Student: The target is a phosphotyrosine protein phosphatase from Leptospira koniambonensis: MKRFLFVCSMNRLRSPTAETIFSTIDGIDVRSAGTDKNAENPISADEIEWADCIIAMENRQRNILLKKFKSLLRDKRLIVLGIPDDYEYMDPELISILKVKMYPIFGIAV

The starting nanobody, numbered sequentially rather than by an antibody scheme, is: QVQLVESGGGLVQAGGSLRLSCAASGSISGYPLTGWYRQAPGKQRELVAAIARSGTIIYADSVKGRFTLSRDNAKNTVYLQMNSLKPEDTAVYYCNVFDDQDYWGQGTQVTVSS

How does it sit?

Tutor: All structures and binding outcomes here are predictions, with no measurements behind them. In the binder's CDR1, Pro32 rests on target Pro104, and Leu33 on target Val100 and Lys101. In CDR2, Thr56 meets target Val110, and Ile58 target Val100.

In CDR3, Phe98 lies against target Leu81, Lys101 and Ile105, and Asp102 forms a salt bridge with that lysine. Binder Asp100 pairs with target Arg77, touches Ile79 and shares a backbone hydrogen bond with Val80. From the framework, Tyr37 hydrogen-bonds to target Lys101, and Gln44 touches target Asp86.

Student: What does I58W+D102Y do?

Tutor: Computed binding goes down sharply, and no reliable pose emerges. Tyrosine cannot replace the salt bridge to target Lys101, and tryptophan may crowd target Val100. Either could be responsible.

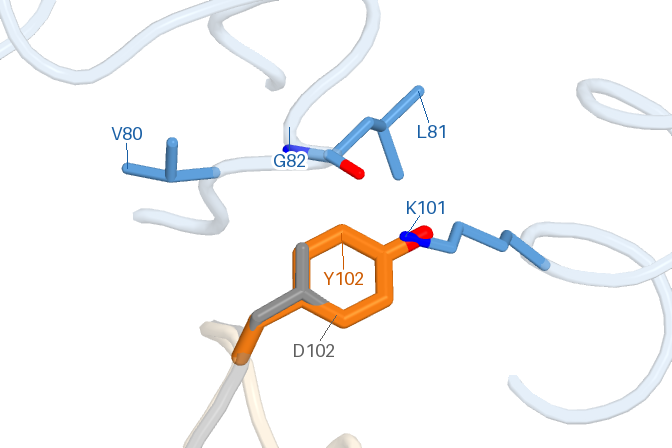
D102Y on the earlier pose near target Leu81 and Lys101, with the old side chain gray, the new orange and target residues blue. Each close-up shows one of several predicted models, with close polar atoms joined by dashes; the discussion ignores those that don't recur across predictions.

Student: And P32F?

Tutor: It is predicted to bind much better and becomes the working design. Phe32 keeps target Pro104 and adds Ile105, plausibly burying more nonpolar surface. Binder Leu33 gains target Pro104 and Phe98 gains target Ile79, while the binder's Tyr37, Gln44 and Thr56 lose their contacts.

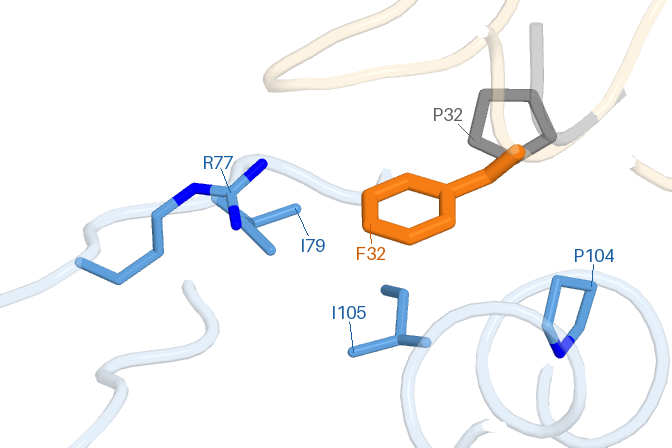
P32F beside target Pro104 and Ile105.

Student: How does L33I+F98H fare?

Tutor: Predicted affinity is far lower, and the binder's placement is uncertain. Both original residues cover the hydrophobic patch around target Lys101. Isoleucine branches differently and histidine is more polar, so either may spoil that fit.

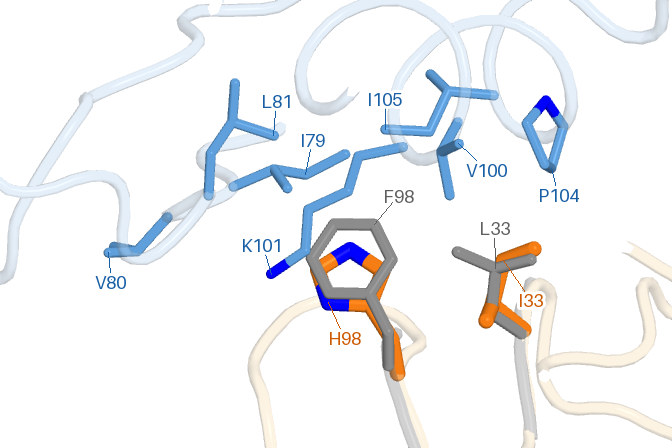
L33I+F98H on the earlier pose, near target Leu81, Val100 and Lys101.

Student: What about F32K+I58T?

Tutor: The modelled interaction gets much weaker, with no dependable structure. Lysine puts a charge where a ring covered target Pro104 and Ile105, probably a poor match. Binder Ile58 only grazed target Val100, but its replacement may contribute.

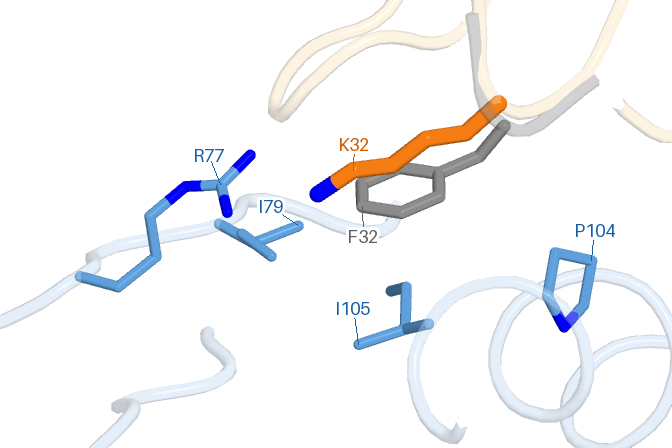
F32K on the earlier pose, near target Pro104 and Ile105.

Student: What happens with T56S+I58V?

Tutor: Computed binding goes up, and both mutations are kept. Ser56 brushes target Ala109 and Val110, where threonine had no lasting contact. Val58 settles against target Val100 and Val110, so smaller side chains may let CDR2 fit more closely.

In this working design, binder Phe32 also touches target Arg77, Gln101 hydrogen-bonds to target Arg62, and binder Asp100 retains only its backbone bond.

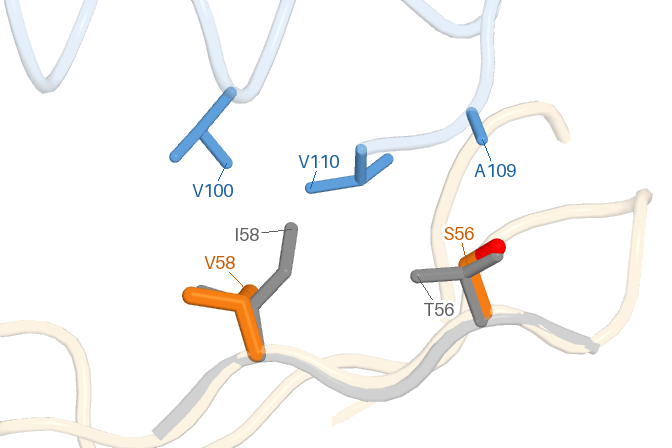
T56S+I58V beside target Val100, Ala109 and Val110.

Student: And S56G+D100E?

Tutor: This candidate is predicted to bind far worse. Gly56 loses the light touch on target Ala109, and binder Phe32 loses target Arg77. Yet Glu100 keeps the backbone bond, bridges to that arginine and touches target Ile79. The contacts do not readily explain the drop, and an added salt bridge guarantees nothing.

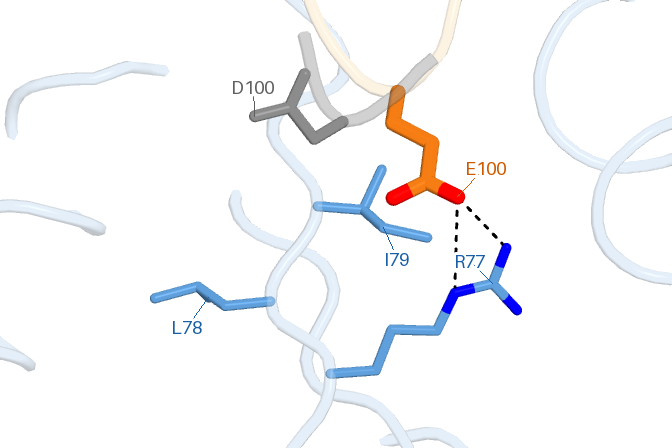
D100E beside target Arg77, Leu78 and Ile79.

Student: What comes of F32Y+D100F?

Tutor: Predicted affinity is much lower. The binder sits differently, with Tyr32 on target Pro92 and Glu93, and Phe100 on Pro92. Both positions lose their former partners, including the backbone bond to target Val80, but neither mutation can be blamed alone.

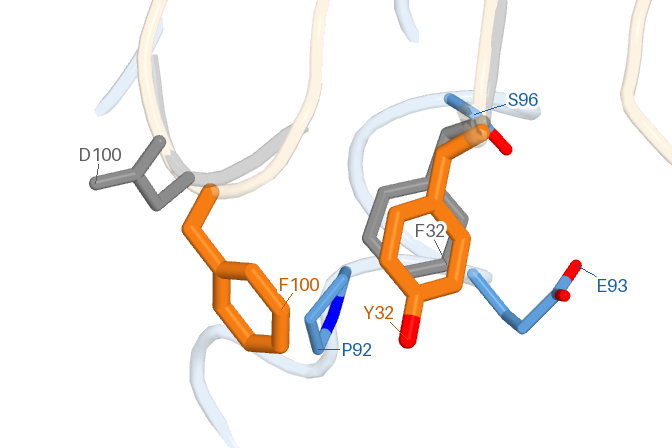
F32Y+D100F near target Pro92 and Glu93, with the old binder laid onto the new pose.

Student: How about L33Y+D102L?

Tutor: The pair is predicted to be very damaging and yields no trustworthy pose. Tyrosine may be too bulky for leucine's place against target Val100, Lys101 and Pro104, while Leu102 removes the charge facing that lysine.

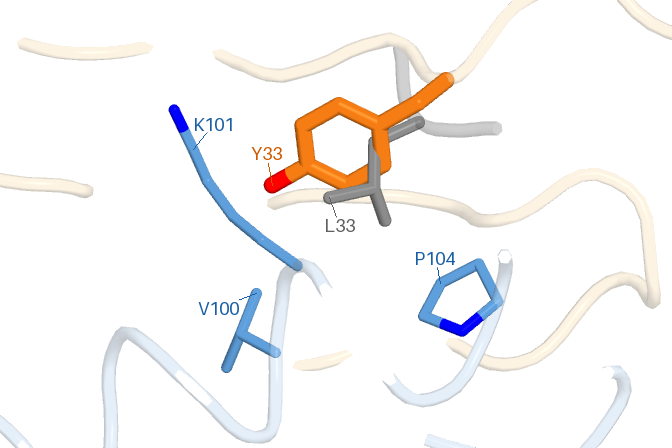
L33Y on the earlier pose, near target Val100, Lys101 and Pro104.

Student: And Y31F alone?

Tutor: Computed binding goes down steeply. Neither ring holds a steady target contact, and the only contact gained is binder Asp100 against target Ile79. The interface leaves the cost of losing this hydroxyl unexplained.

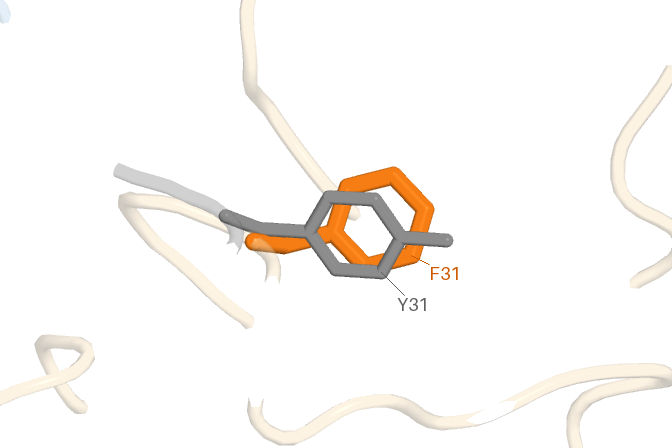
Y31F, with no target residue close enough to draw.

Student: What does F32W+F98D give?

Tutor: A far weaker modelled interaction, without a convincing pose. Binder Phe98 covered target Ile79, Leu81, Lys101 and Ile105, and burying aspartate in that mostly nonpolar site is probably costly. The larger Trp32 may also fit poorly.

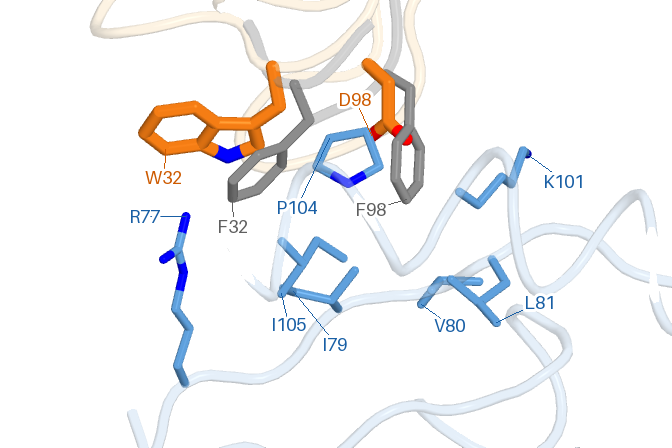
F32W+F98D on the earlier pose, near target Ile79, Leu81, Pro104 and Ile105.

Student: And F32I+S56T?

Tutor: It is predicted to bind worse. Ile32 holds target Pro104 and Ile105 but loses Arg77, while Thr56 skims target Val110 and loses Ala109. A ring may span its patch better than a branched chain, though the two effects are not separated.

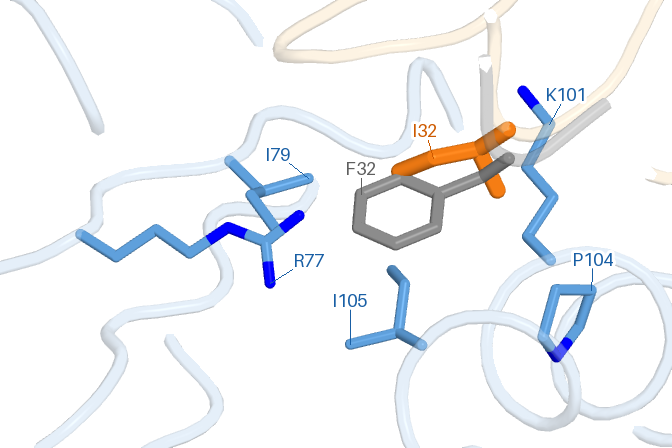
F32I beside target Arg77, Pro104 and Ile105.

Student: How does F32L+D102S compare?

Tutor: Predicted affinity is far lower, and the pose is unresolved. Leucine lacks the flat face that met target Arg77, Pro104 and Ile105, and serine lacks the charge that paired with target Lys101. Both losses could matter.

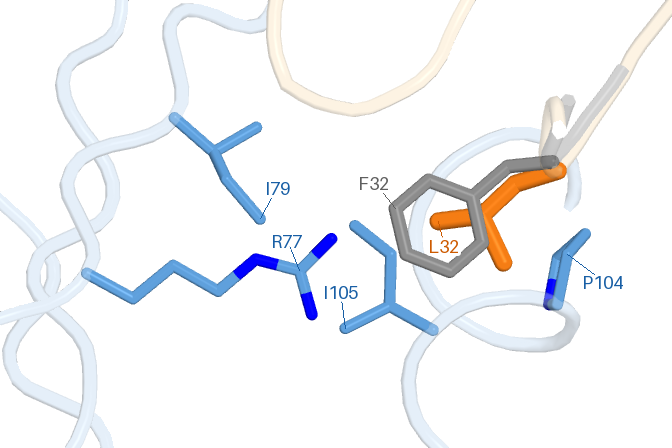
F32L on the earlier pose, near target Arg77, Pro104 and Ile105.

Student: What about D100N+D102E?

Tutor: Computed binding goes down greatly, with no reliable placement. Asparagine could in principle keep the backbone bond to target Val80, but it removes a charge near Arg77. Glutamate keeps the charge for target Lys101 but is longer. Charge at one site or reach at the other may be critical.

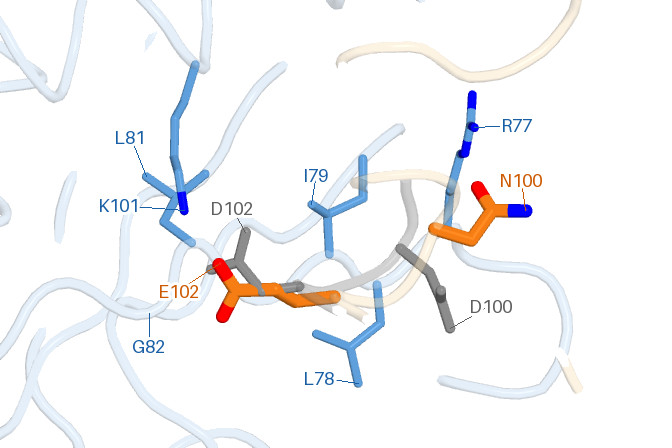
D100N+D102E on the earlier pose, near target Arg77 and Lys101.

Student: And F32P+Q101Y?

Tutor: This candidate is predicted to bind much worse. The pose shifts, and Pro32 keeps only target Pro104. Tyr101 trades the hydrogen bond to target Arg62 for one to the Leu78 backbone, plus contact with Val80. Binder Leu33 and Phe98 lose the contacts that came with P32F, suggesting that the reversal contributes, and new hydrogen bonds from binder Tyr37 and Ser56 do not compensate.

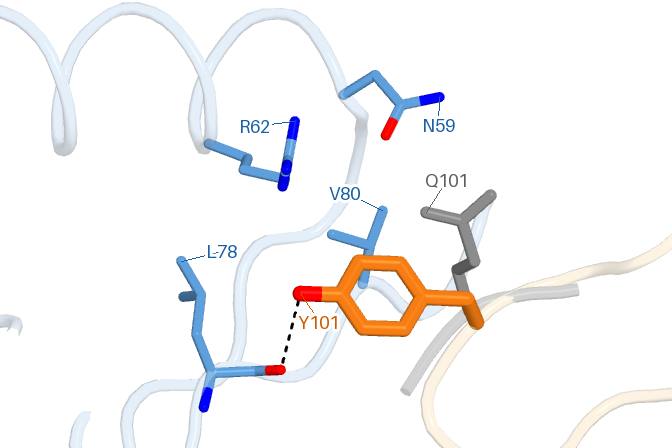
Q101Y beside target Arg62, Leu78 and Val80.

Student: What happens with F32Y+T34S?

Tutor: The modelled interaction gets stronger, making this the working design. Tyr32 preserves the packing against target Arg77, Pro104 and Ile105 and adds a hydrogen bond to the arginine. That bond is a plausible cause, although binder position 34, without steady target contact before or after, could act indirectly.

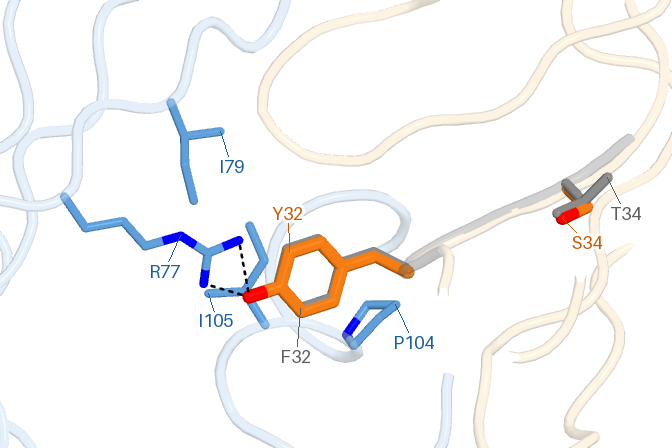
F32Y+T34S with target Arg77, Pro104 and Ile105.

Student: And S56T+D100E?

Tutor: It is predicted to be strongly damaging. In a different pose, Thr56 has no stable contact, and Glu100 lies against target Pro92 instead of bonding to Val80. Both candidates with Glu100 fare badly, but both also change binder Ser56.

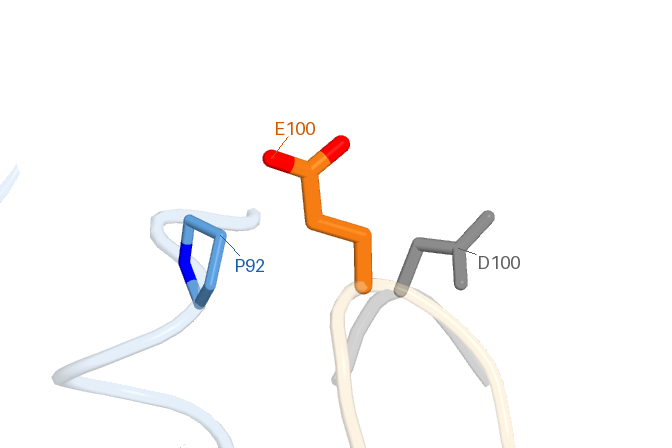
D100E near target Pro92, with the old binder laid onto the new pose.

Student: Which design is best overall?

Tutor: The one carrying P32Y+T34S+T56S+I58V, with a confidently modelled interface and far higher predicted affinity than the start: QVQLVESGGGLVQAGGSLRLSCAASGSISGYYLSGWYRQAPGKQRELVAAIARSGSIVYADSVKGRFTLSRDNAKNTVYLQMNSLKPEDTAVYYCNVFDDQDYWGQGTQVTVSS

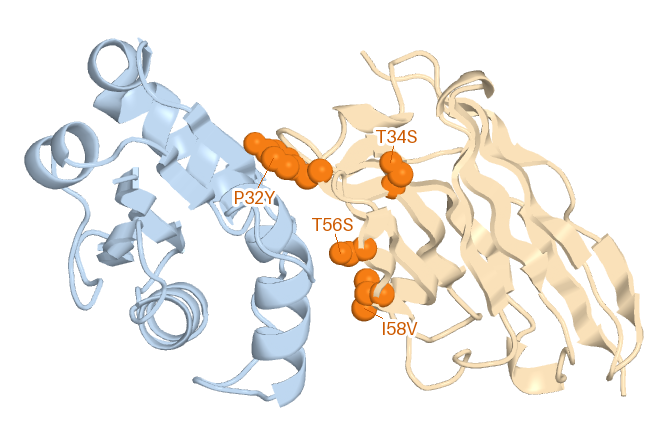
The final complex, target pale blue and binder pale orange, with side chains that differ from the start as orange spheres.

Student: What does this target want from a binder?

Tutor: The predictions favor a hydrophobic center with polar partners around it. At binder position 32 they favor phenylalanine or tyrosine over target Pro104 and Ile105, with tyrosine also bonding to Arg77. Binder Leu33 and Phe98 cover the neighboring nonpolar surface, and the compact pair Ser56 and Val58 suits the edge near target Val100.

Around that center, binder Asp99 pairs with target Arg77, Asp100 bonds to the target's Val80 backbone, Gln101 to target Arg62, and Asp102 to target Lys101.

The predictions argue against putting charges in the center, enlarging binder residues 33 or 58, or replacing binder Asp100 or Asp102, although that evidence comes from paired mutations. They also favor keeping binder Tyr31, even without a steady target contact.